A glutamate on one of the target's helices is the landmark of this site, with the binder's hydroxyl groups and aromatic rings gathered around it. The target is a ClpS core domain-containing adaptor protein from Amycolatopsis, and the binder is a 125-residue nanobody. All structures and effects described here are model predictions, and none has been tested by experiment.

Target sequence: MHPGGSWIIEIHNDNINTYGGVTLVLTDVLGYTTETAYRVAGDIDRRGKVELAPGPWAEAEKLVAALQVRGLRARLRHA

Starting design: EVQLLESGGGEVQPGGSLRLSCAASGFTVSRSFMSWYRQAPGKQREWVSTIIVSGSTFYAESVKGRFTISRDNAKNTLYLQMSSLRAEDTAVYYCAKLGSGTTMTGGIFPMYYYWGQGTLVTVKP

Predicted structure:
């Protein structure tokens, strides 16, 4: 049984991934344009994290795993 | 304009198979985060499966091993191959495309899904 409600995906800054590496993961997983993905990478660097819009637990869990497997510090948080 | 049109639904006996199609226009399926959702009467819309831009696929536990998501880039079409169907698979099935994220003050990016009209799958009791 999974918790109800909406779940936010957080992507946290790290000292390992480059802007280019983060950009590639965002385009390969989410389909962002290179320009949008690069801006998001900058926001992660500047703010320490970004948050993706809430979604259901089951999809959010798989998306977090896809980001984590590709090297990003991704987490789930209840909205 | 993003448009999604599902087809392929119908009635089927338990254990049967159906293939759902989602014809897309206004964007490229192979460069998009694409999902199938379903909604049974009286229930909330439930995530079924996702294919990401790189081609990796993900499934809800309730359908894993029975459903296969795929895409045909030449036809700009998303598919859901359903097999070993059960009564609890009865639902309206929706094709969905993730919208682009936007930067917001405070770091929250909206995730938009564009939705088709749905196609009804009925698995007889």
């Amino acid at each position: 049984m999974h918790p109800g409600g909406s779940w936010i995906i957080e992507i946290h800054n790290d000292n390992i991934n480059t802007y280019g590496g983060v950009t590639l993961v965002l385009t390969d997983v989410l389909g962002y344009t290179t320009e949008t993905a690069y801006r998001v990478a900058g926001d992660i660097d500047r703010r320490g994290k970004v948050e993706l819009a809430p979604g259901p637990w089951a999809e959010a869990e798989k998306l977090v795993a896809a980001l984590q497997v590709r090297g990003l510090r991704a987490r789930l948080r209840h909205a | 304009e993003v448009q999604l049109l599902e087809s392929g639904g119908g009635e089927v006996q338990p254990g049967g198979s159906l293939r759902l199609s989602c014809a897309a226009s206004g964007f490229t399926v192979s460069r998009s985060f694409m999902s199938w959702y379903r909604q049974a009467p009286g229930k909330q819309r439930e995530w079924v499966s996702t294919i990401i831009v790189s081609g990796s696929t993900f499934y809800a536990e309730s359908v894993k091993g029975r459903f296969t998501i795929s895409r045909d880039n030449a036809k700009n079409t998303l598919y859901l191959q359903m097999s070993s169907l059960r009564a609890e698979d009865t639902a309206v099935y929706y094709c969905a495309k993730l919208g682009s994220g936007t930067t917001m003050t405070g770091g929250i990016f909206p995730m938009y899904y564009y939705w088709g009209q749905g196609t009804l799958v009925t698995v007889k009791p």

Numbering runs sequentially along each chain and follows no antibody scheme. In the starting design, that glutamate, target Glu59, accepts hydrogen bonds from binder Ser35, Tyr37 and Tyr113. The binder's CDR2 loop lies against target Asp28 and Val29, while CDR3 pairs its backbone with a target strand at Glu51 and Ala53. Each variant is made from, and compared with, the best design so far, called the incumbent.

## Variant 1: T50H and I108N

When T50H and I108N are put into the binder, predicted affinity falls. In the incumbent, Thr50 in CDR2 grazes target Glu59, and Ile108 in CDR3 rests against target Glu51. The variant cannot be placed reliably on the target, so its contacts offer no explanation, and neither change can be blamed alone. The starting design stays.

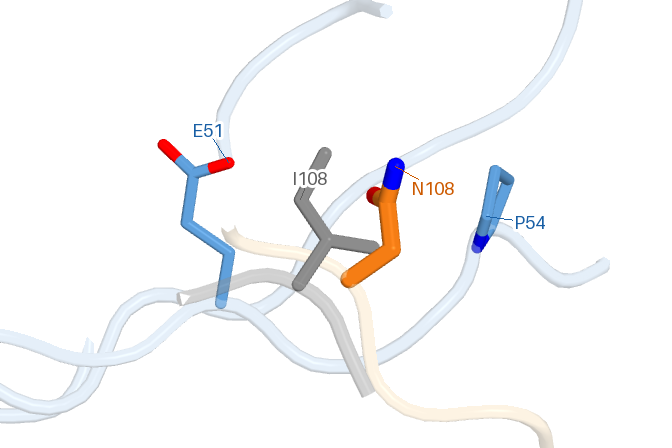
I108N beside target Glu51 and Pro54, with the old side chain in gray, the new one in orange and target residues in blue. Dashes in these pictures mark polar contacts in a single prediction; the description keeps to bonds found in a majority of the models.

## Variant 2: F33L

The predicted effect of F33L on binding is a large improvement. In CDR1, Phe33 contacts target Leu30, Glu59 and Leu63; leucine keeps the nonpolar partners and leaves the glutamate. A smaller aliphatic side chain probably fits this patch better, even though binder Ser56 loses its hydrogen bond to target Arg70 and binder Tyr113 its packing against Glu59. This variant becomes the incumbent.

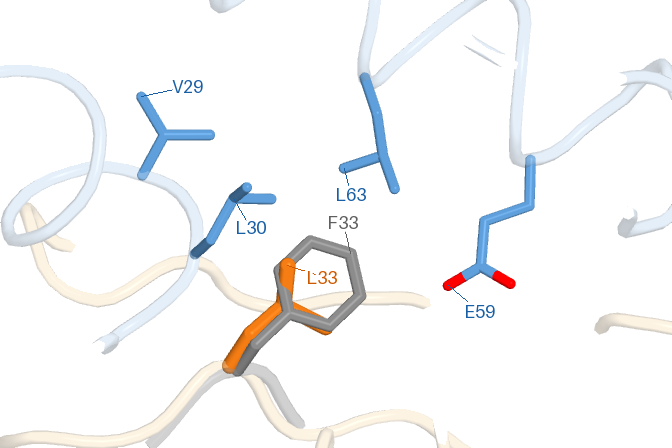
F33L with target Val29, Leu30, Glu59 and Leu63.

## Variant 3: I52R

I52R leaves the binder's modelled hold on the target far looser. Ile52 in CDR2 sits against target Val29, whereas the arginine variant has no dependable binding arrangement. A long, charged side chain seems a poor substitute at this compact nonpolar contact, and Ile52 is retained.

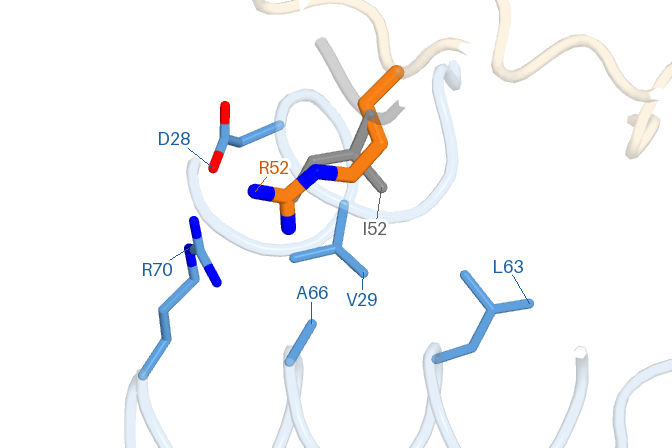
I52R with target Asp28, Val29, Leu63, Ala66 and Arg70.

## Variant 4: S100V

If S100V is engineered into the binder, the target is expected to find it an essentially unchanged partner. Ser100 in CDR3 only brushes target Tyr32 and Thr36, and valine only brushes Thr36. Neither appears to engage enough surface to matter, and the incumbent stands.

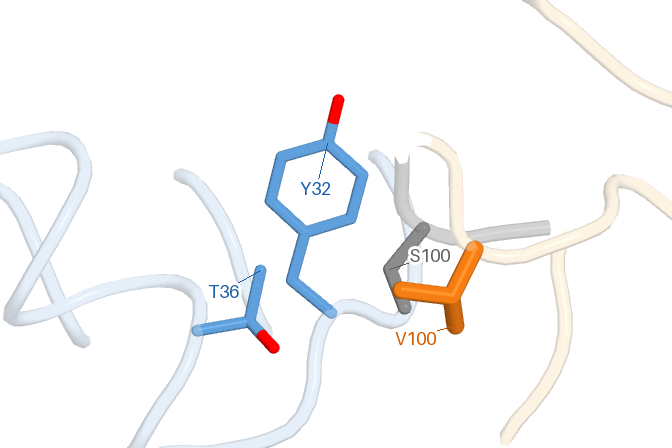
S100V with target Tyr32 and Thr36.

## Variant 5: I52W

The I52W variant is predicted to lose a great deal of affinity. The contact between binder Ile52 and target Val29 gives way to an uncertain complex. Tryptophan is hydrophobic but much bulkier, which suggests that nonpolar character alone is insufficient here. The change is dropped.

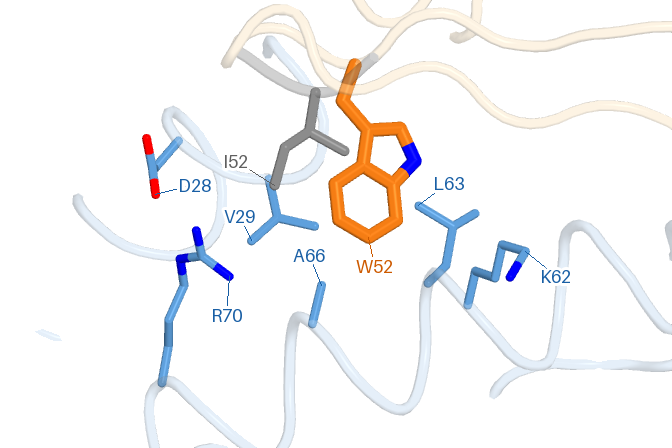
I52W amid target residues including Val29, Lys62, Leu63 and Ala66.

## Variant 6: S35H and S54K

Modelling S35H with S54K suggests far poorer binding. In the incumbent, Ser35 in CDR1 hydrogen-bonds to target Glu59, while Ser54 in CDR2 bonds to target Arg70 and the backbone of Asp28. No trustworthy arrangement emerges for the variant. Histidine may crowd the glutamate, or lysine may repel the arginine, but the effects cannot be separated. Both serines stay.

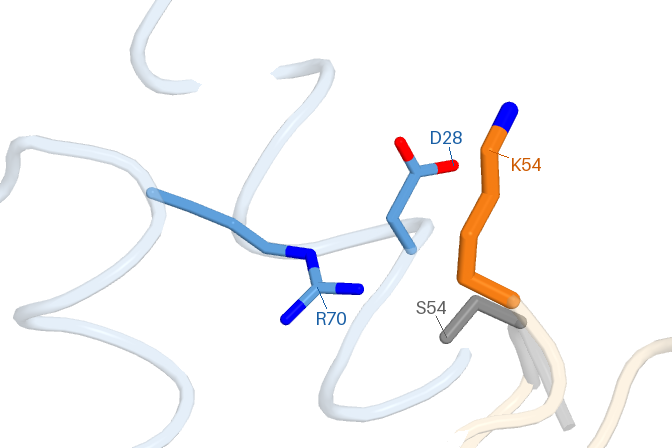
S54K with target Asp28 and Arg70.

## Variant 7: F58L

When F58L is put into the binder, computed affinity falls. Both side chains lean on target Lys62 from CDR2, and the variant even adds a hydrogen bond from binder Ser56 to target Arg70 and a salt bridge from binder Glu61 to Lys62. These contacts do not explain the decline, although a flat ring may cover the lysine's hydrocarbon stem better. Phe58 is kept.

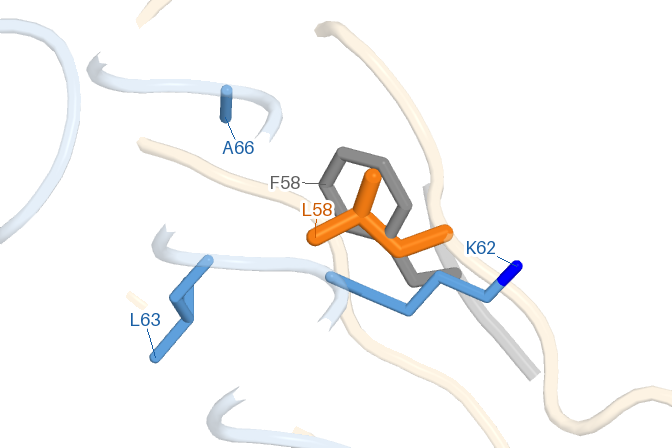
F58L with target Lys62, Leu63 and Ala66.

## Variant 8: I52Y

The predicted effect of I52Y on binding is a large reduction. As with tryptophan, replacing the isoleucine that meets target Val29 leaves the binder's placement unresolved. The space probably cannot accommodate an aromatic ring, and the incumbent is unchanged.

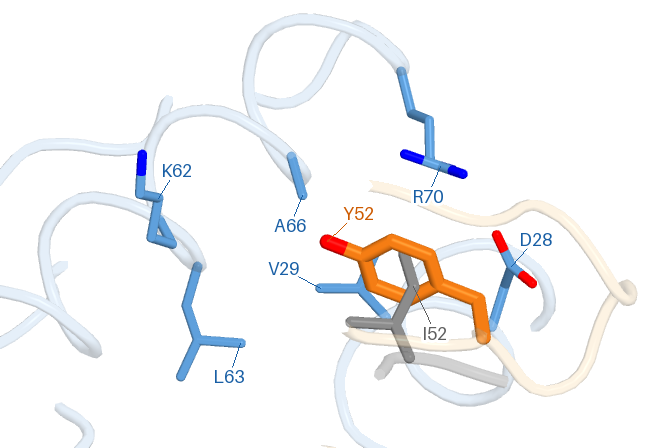
I52Y amid target residues including Asp28, Val29, Leu63 and Arg70.

## Variant 9: L33I and G99A

L33I and G99A together leave the modelled hold far looser. Binder Ile33 keeps target Leu30 but loses Leu63, and Ala99 in CDR3 lacks glycine's faint contact with target Tyr32. Binder Thr50 loses the hydrogen bond it makes to target Glu59 in the incumbent, and binder Leu98 leaves Leu30. New CDR3 contacts with target Tyr32, Arg39 and Arg47 do not compensate. Isoleucine's branching near the backbone may spoil the fit, but neither change is isolated, and both are dropped.

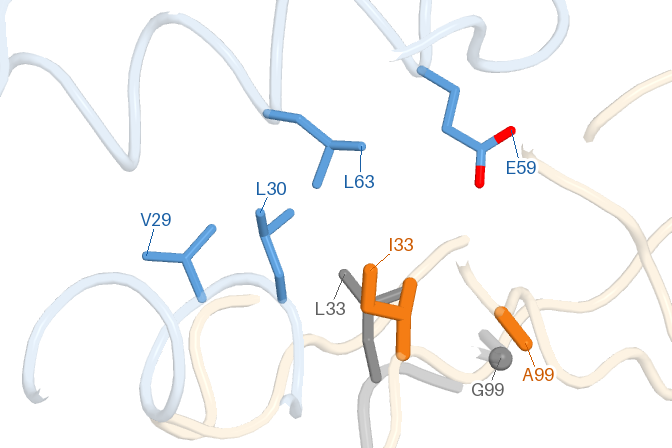
L33I and G99A with target Val29, Leu30, Glu59 and Leu63.

## Variant 10: T50Y

With T50Y engineered in, the binder is expected to be a far looser partner. Thr50 hydrogen-bonds to target Glu59; tyrosine instead spreads across target Glu59, Lys62 and Leu63 and bonds to the Leu63 backbone. Despite further gains elsewhere, binder Leu33 loses Leu63 and binder Ser35 loses its bond to Glu59. The ring apparently displaces interactions worth more than those it adds, so Thr50 stays.

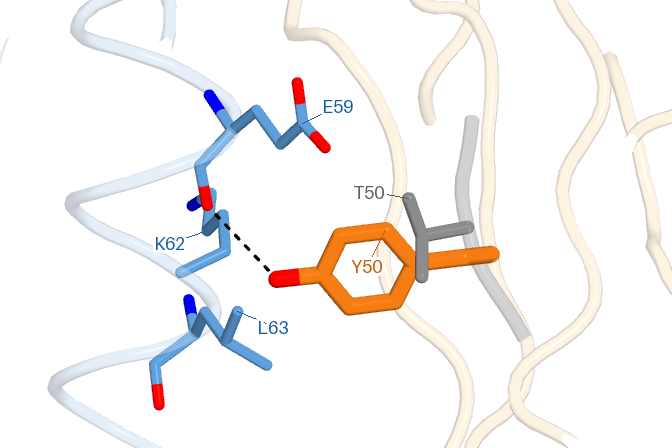
T50Y with target Glu59, Lys62 and Leu63.

## Variant 11: P110V and Y113A

The variant carrying P110V and Y113A is predicted to lose affinity sharply. In CDR3, Pro110 skims target Ala53 and Tyr113 hydrogen-bonds to target Glu59, while neither replacement holds a lasting contact. Depriving the carboxylate of a donor is a plausible cause, as is loosening the loop by removing proline. Neither change is kept.

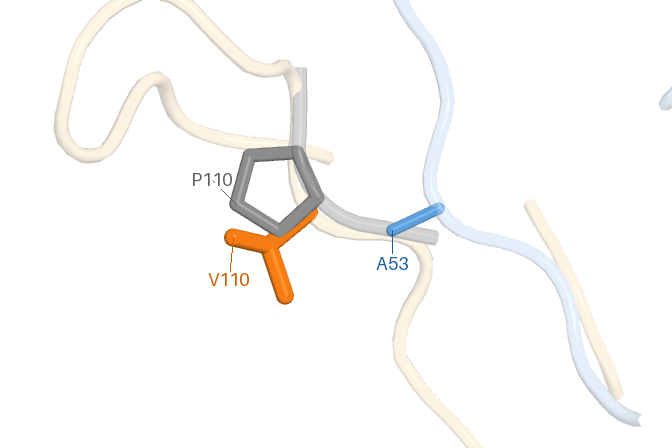
P110V with target Ala53.

## Variant 12: F58E and M111F

Modelling F58E with M111F suggests much poorer binding. Binder Glu58 stays against target Lys62 and adds a salt bridge, while binder Phe111 keeps methionine's contact with target Ala53 but trades Leu52 for Leu63. Binder Ser35 and Thr50 lose their bonds to target Glu59, and binder Ile108 leaves target Glu51. These losses may outweigh the new charge pair, though either change could be responsible. The incumbent stands.

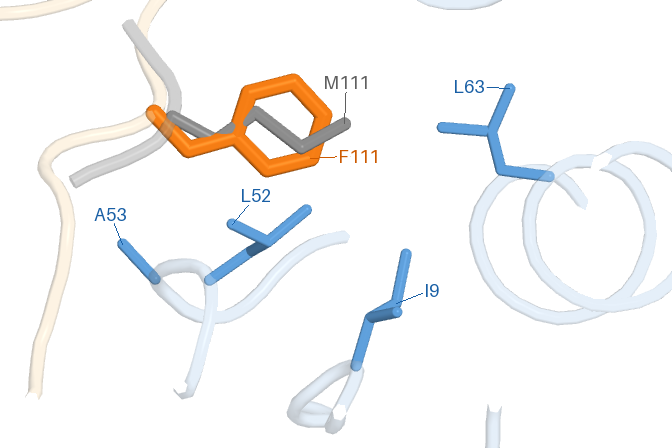
M111F with target Ile9, Leu52, Ala53 and Leu63.

## Variant 13: L98Q

When L98Q is put into CDR3, predicted affinity falls. Leucine rests on target Leu30, whereas glutamine turns to target Tyr32. Binder Tyr112 replaces Tyr113 as a donor to target Glu59, and framework Trp47 loses contact with target Lys62. A polar amide probably suits the Leu30 patch less well, and Leu98 is retained.

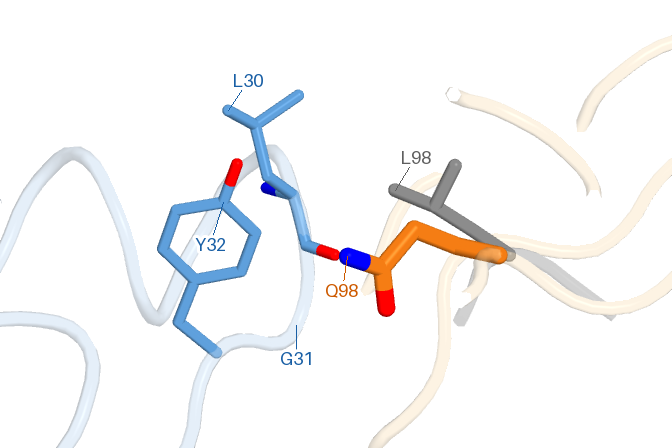
L98Q with target Leu30, Gly31 and Tyr32.

## Variant 14: T50S

The computed effect of T50S on binding is a reduction. Serine keeps a hydroxyl, yet threonine's hydrogen bond to target Glu59 fades to a glancing contact. Threonine's methyl group may orient the hydroxyl without the bulk of histidine or tyrosine. Thr50 stays.

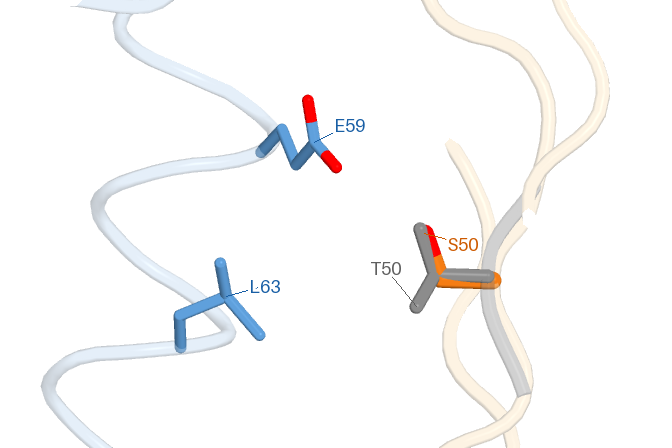
T50S with target Glu59 and Leu63.

## Variant 15: I52N

I52N leaves the predicted hold far looser. Asparagine is close in size to the isoleucine that meets target Val29, but again no reliable complex results. Taken with the arginine and aromatic variants, this implies that binder position 52 needs both moderate size and nonpolar character. The change is discarded.

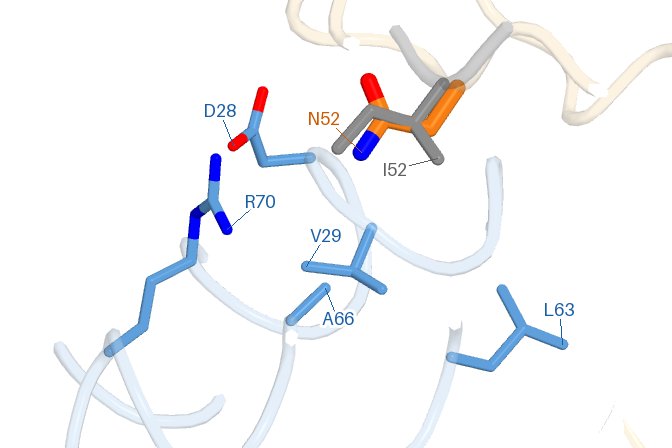
I52N with target Asp28, Val29, Leu63, Ala66 and Arg70.

## Variant 16: V53A and F109Y

If V53A and F109Y are engineered in, the target is expected to find the binder a tighter partner. Binder Ala53 preserves valine's contacts with target Asp28 and adds a backbone hydrogen bond to Val29, while binder Ser54 engages Asp28 more fully. In CDR3, Tyr109 keeps phenylalanine's strand pairing and contact with target Val40, and also reaches target Leu52. Closer seating of either loop could explain the gain. Both changes enter the new incumbent.

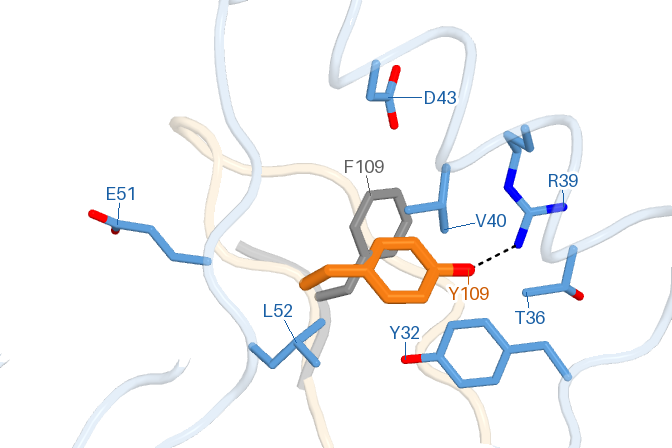
F109Y amid target residues including Val40, Asp43, Glu51 and Leu52.

## Variant 17: S54A

The S54A variant is predicted to gain affinity. Alanine keeps the packing and backbone pairing with target Asp28 but gives up serine's side-chain bonds to target Asp28 and Arg70. Backbone bonds from binder Ala53 to target Val29 and from binder Gly107 to target Glu51 also go. Meanwhile, binder Ser100 pairs with the backbone of target Thr33, and binder Thr102 engages target Tyr32 and Arg39. This mixed exchange does not clearly explain the gain, though a methyl group may be cheaper to bury than a hydroxyl. The change is carried forward.

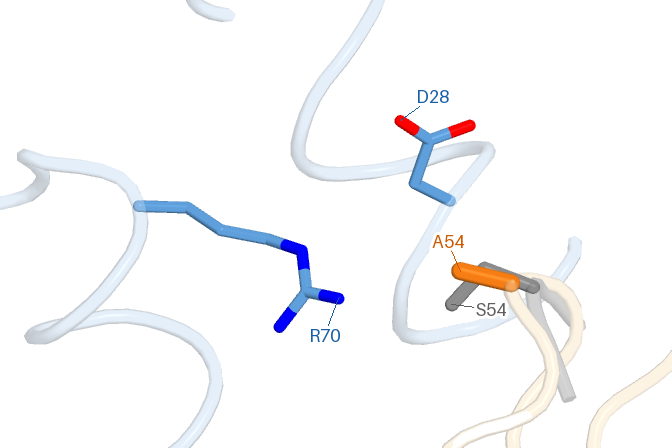
S54A with target Asp28 and Arg70.

## What the predictions favor

The best design carries F33L, V53A, S54A and F109Y, and is predicted to bind far better than the start, with a confidently modelled interface.

Final design: EVQLLESGGGEVQPGGSLRLSCAASGFTVSRSLMSWYRQAPGKQREWVSTIIAAGSTFYAESVKGRFTISRDNAKNTLYLQMSSLRAEDTAVYYCAKLGSGTTMTGGIYPMYYYWGQGTLVTVKP

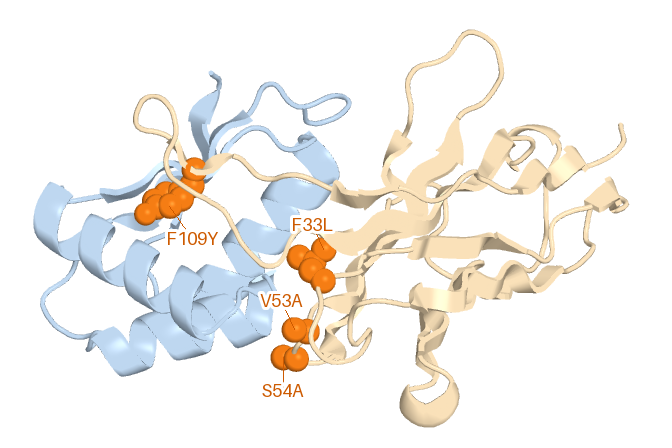
The whole final complex, with the target in pale blue, the binder in pale orange and side chains that differ from the start as orange spheres.

The predictions favor a binder that surrounds target Glu59 with hydroxyl donors, supplied by Ser35, Tyr37, Thr50 and Tyr113. Beside them, they favor medium-sized aliphatic side chains: binder Leu33 against target Leu30 and Leu63, binder Leu98 against Leu30, and binder Ile52 against target Val29. The binder's aromatic Trp47 and Phe58 cover target Lys62.

Backbone pairing secures the flanks. Small alanines at binder positions 53 and 54 sit against target Asp28, while binder Tyr109 and Met111 pair with the target strand and pack against its Leu52. In the final model, Tyr109 also hydrogen-bonds to target Asp43, although its contribution is never separated from that of V53A.

The predictions disfavor aromatic, charged or polar replacements for binder Ile52, enlarging or trimming Thr50, and giving up Phe58 or Leu98. They also weigh against adding contacts at the expense of the hydrogen bonds to target Glu59 or the nonpolar packing beside it.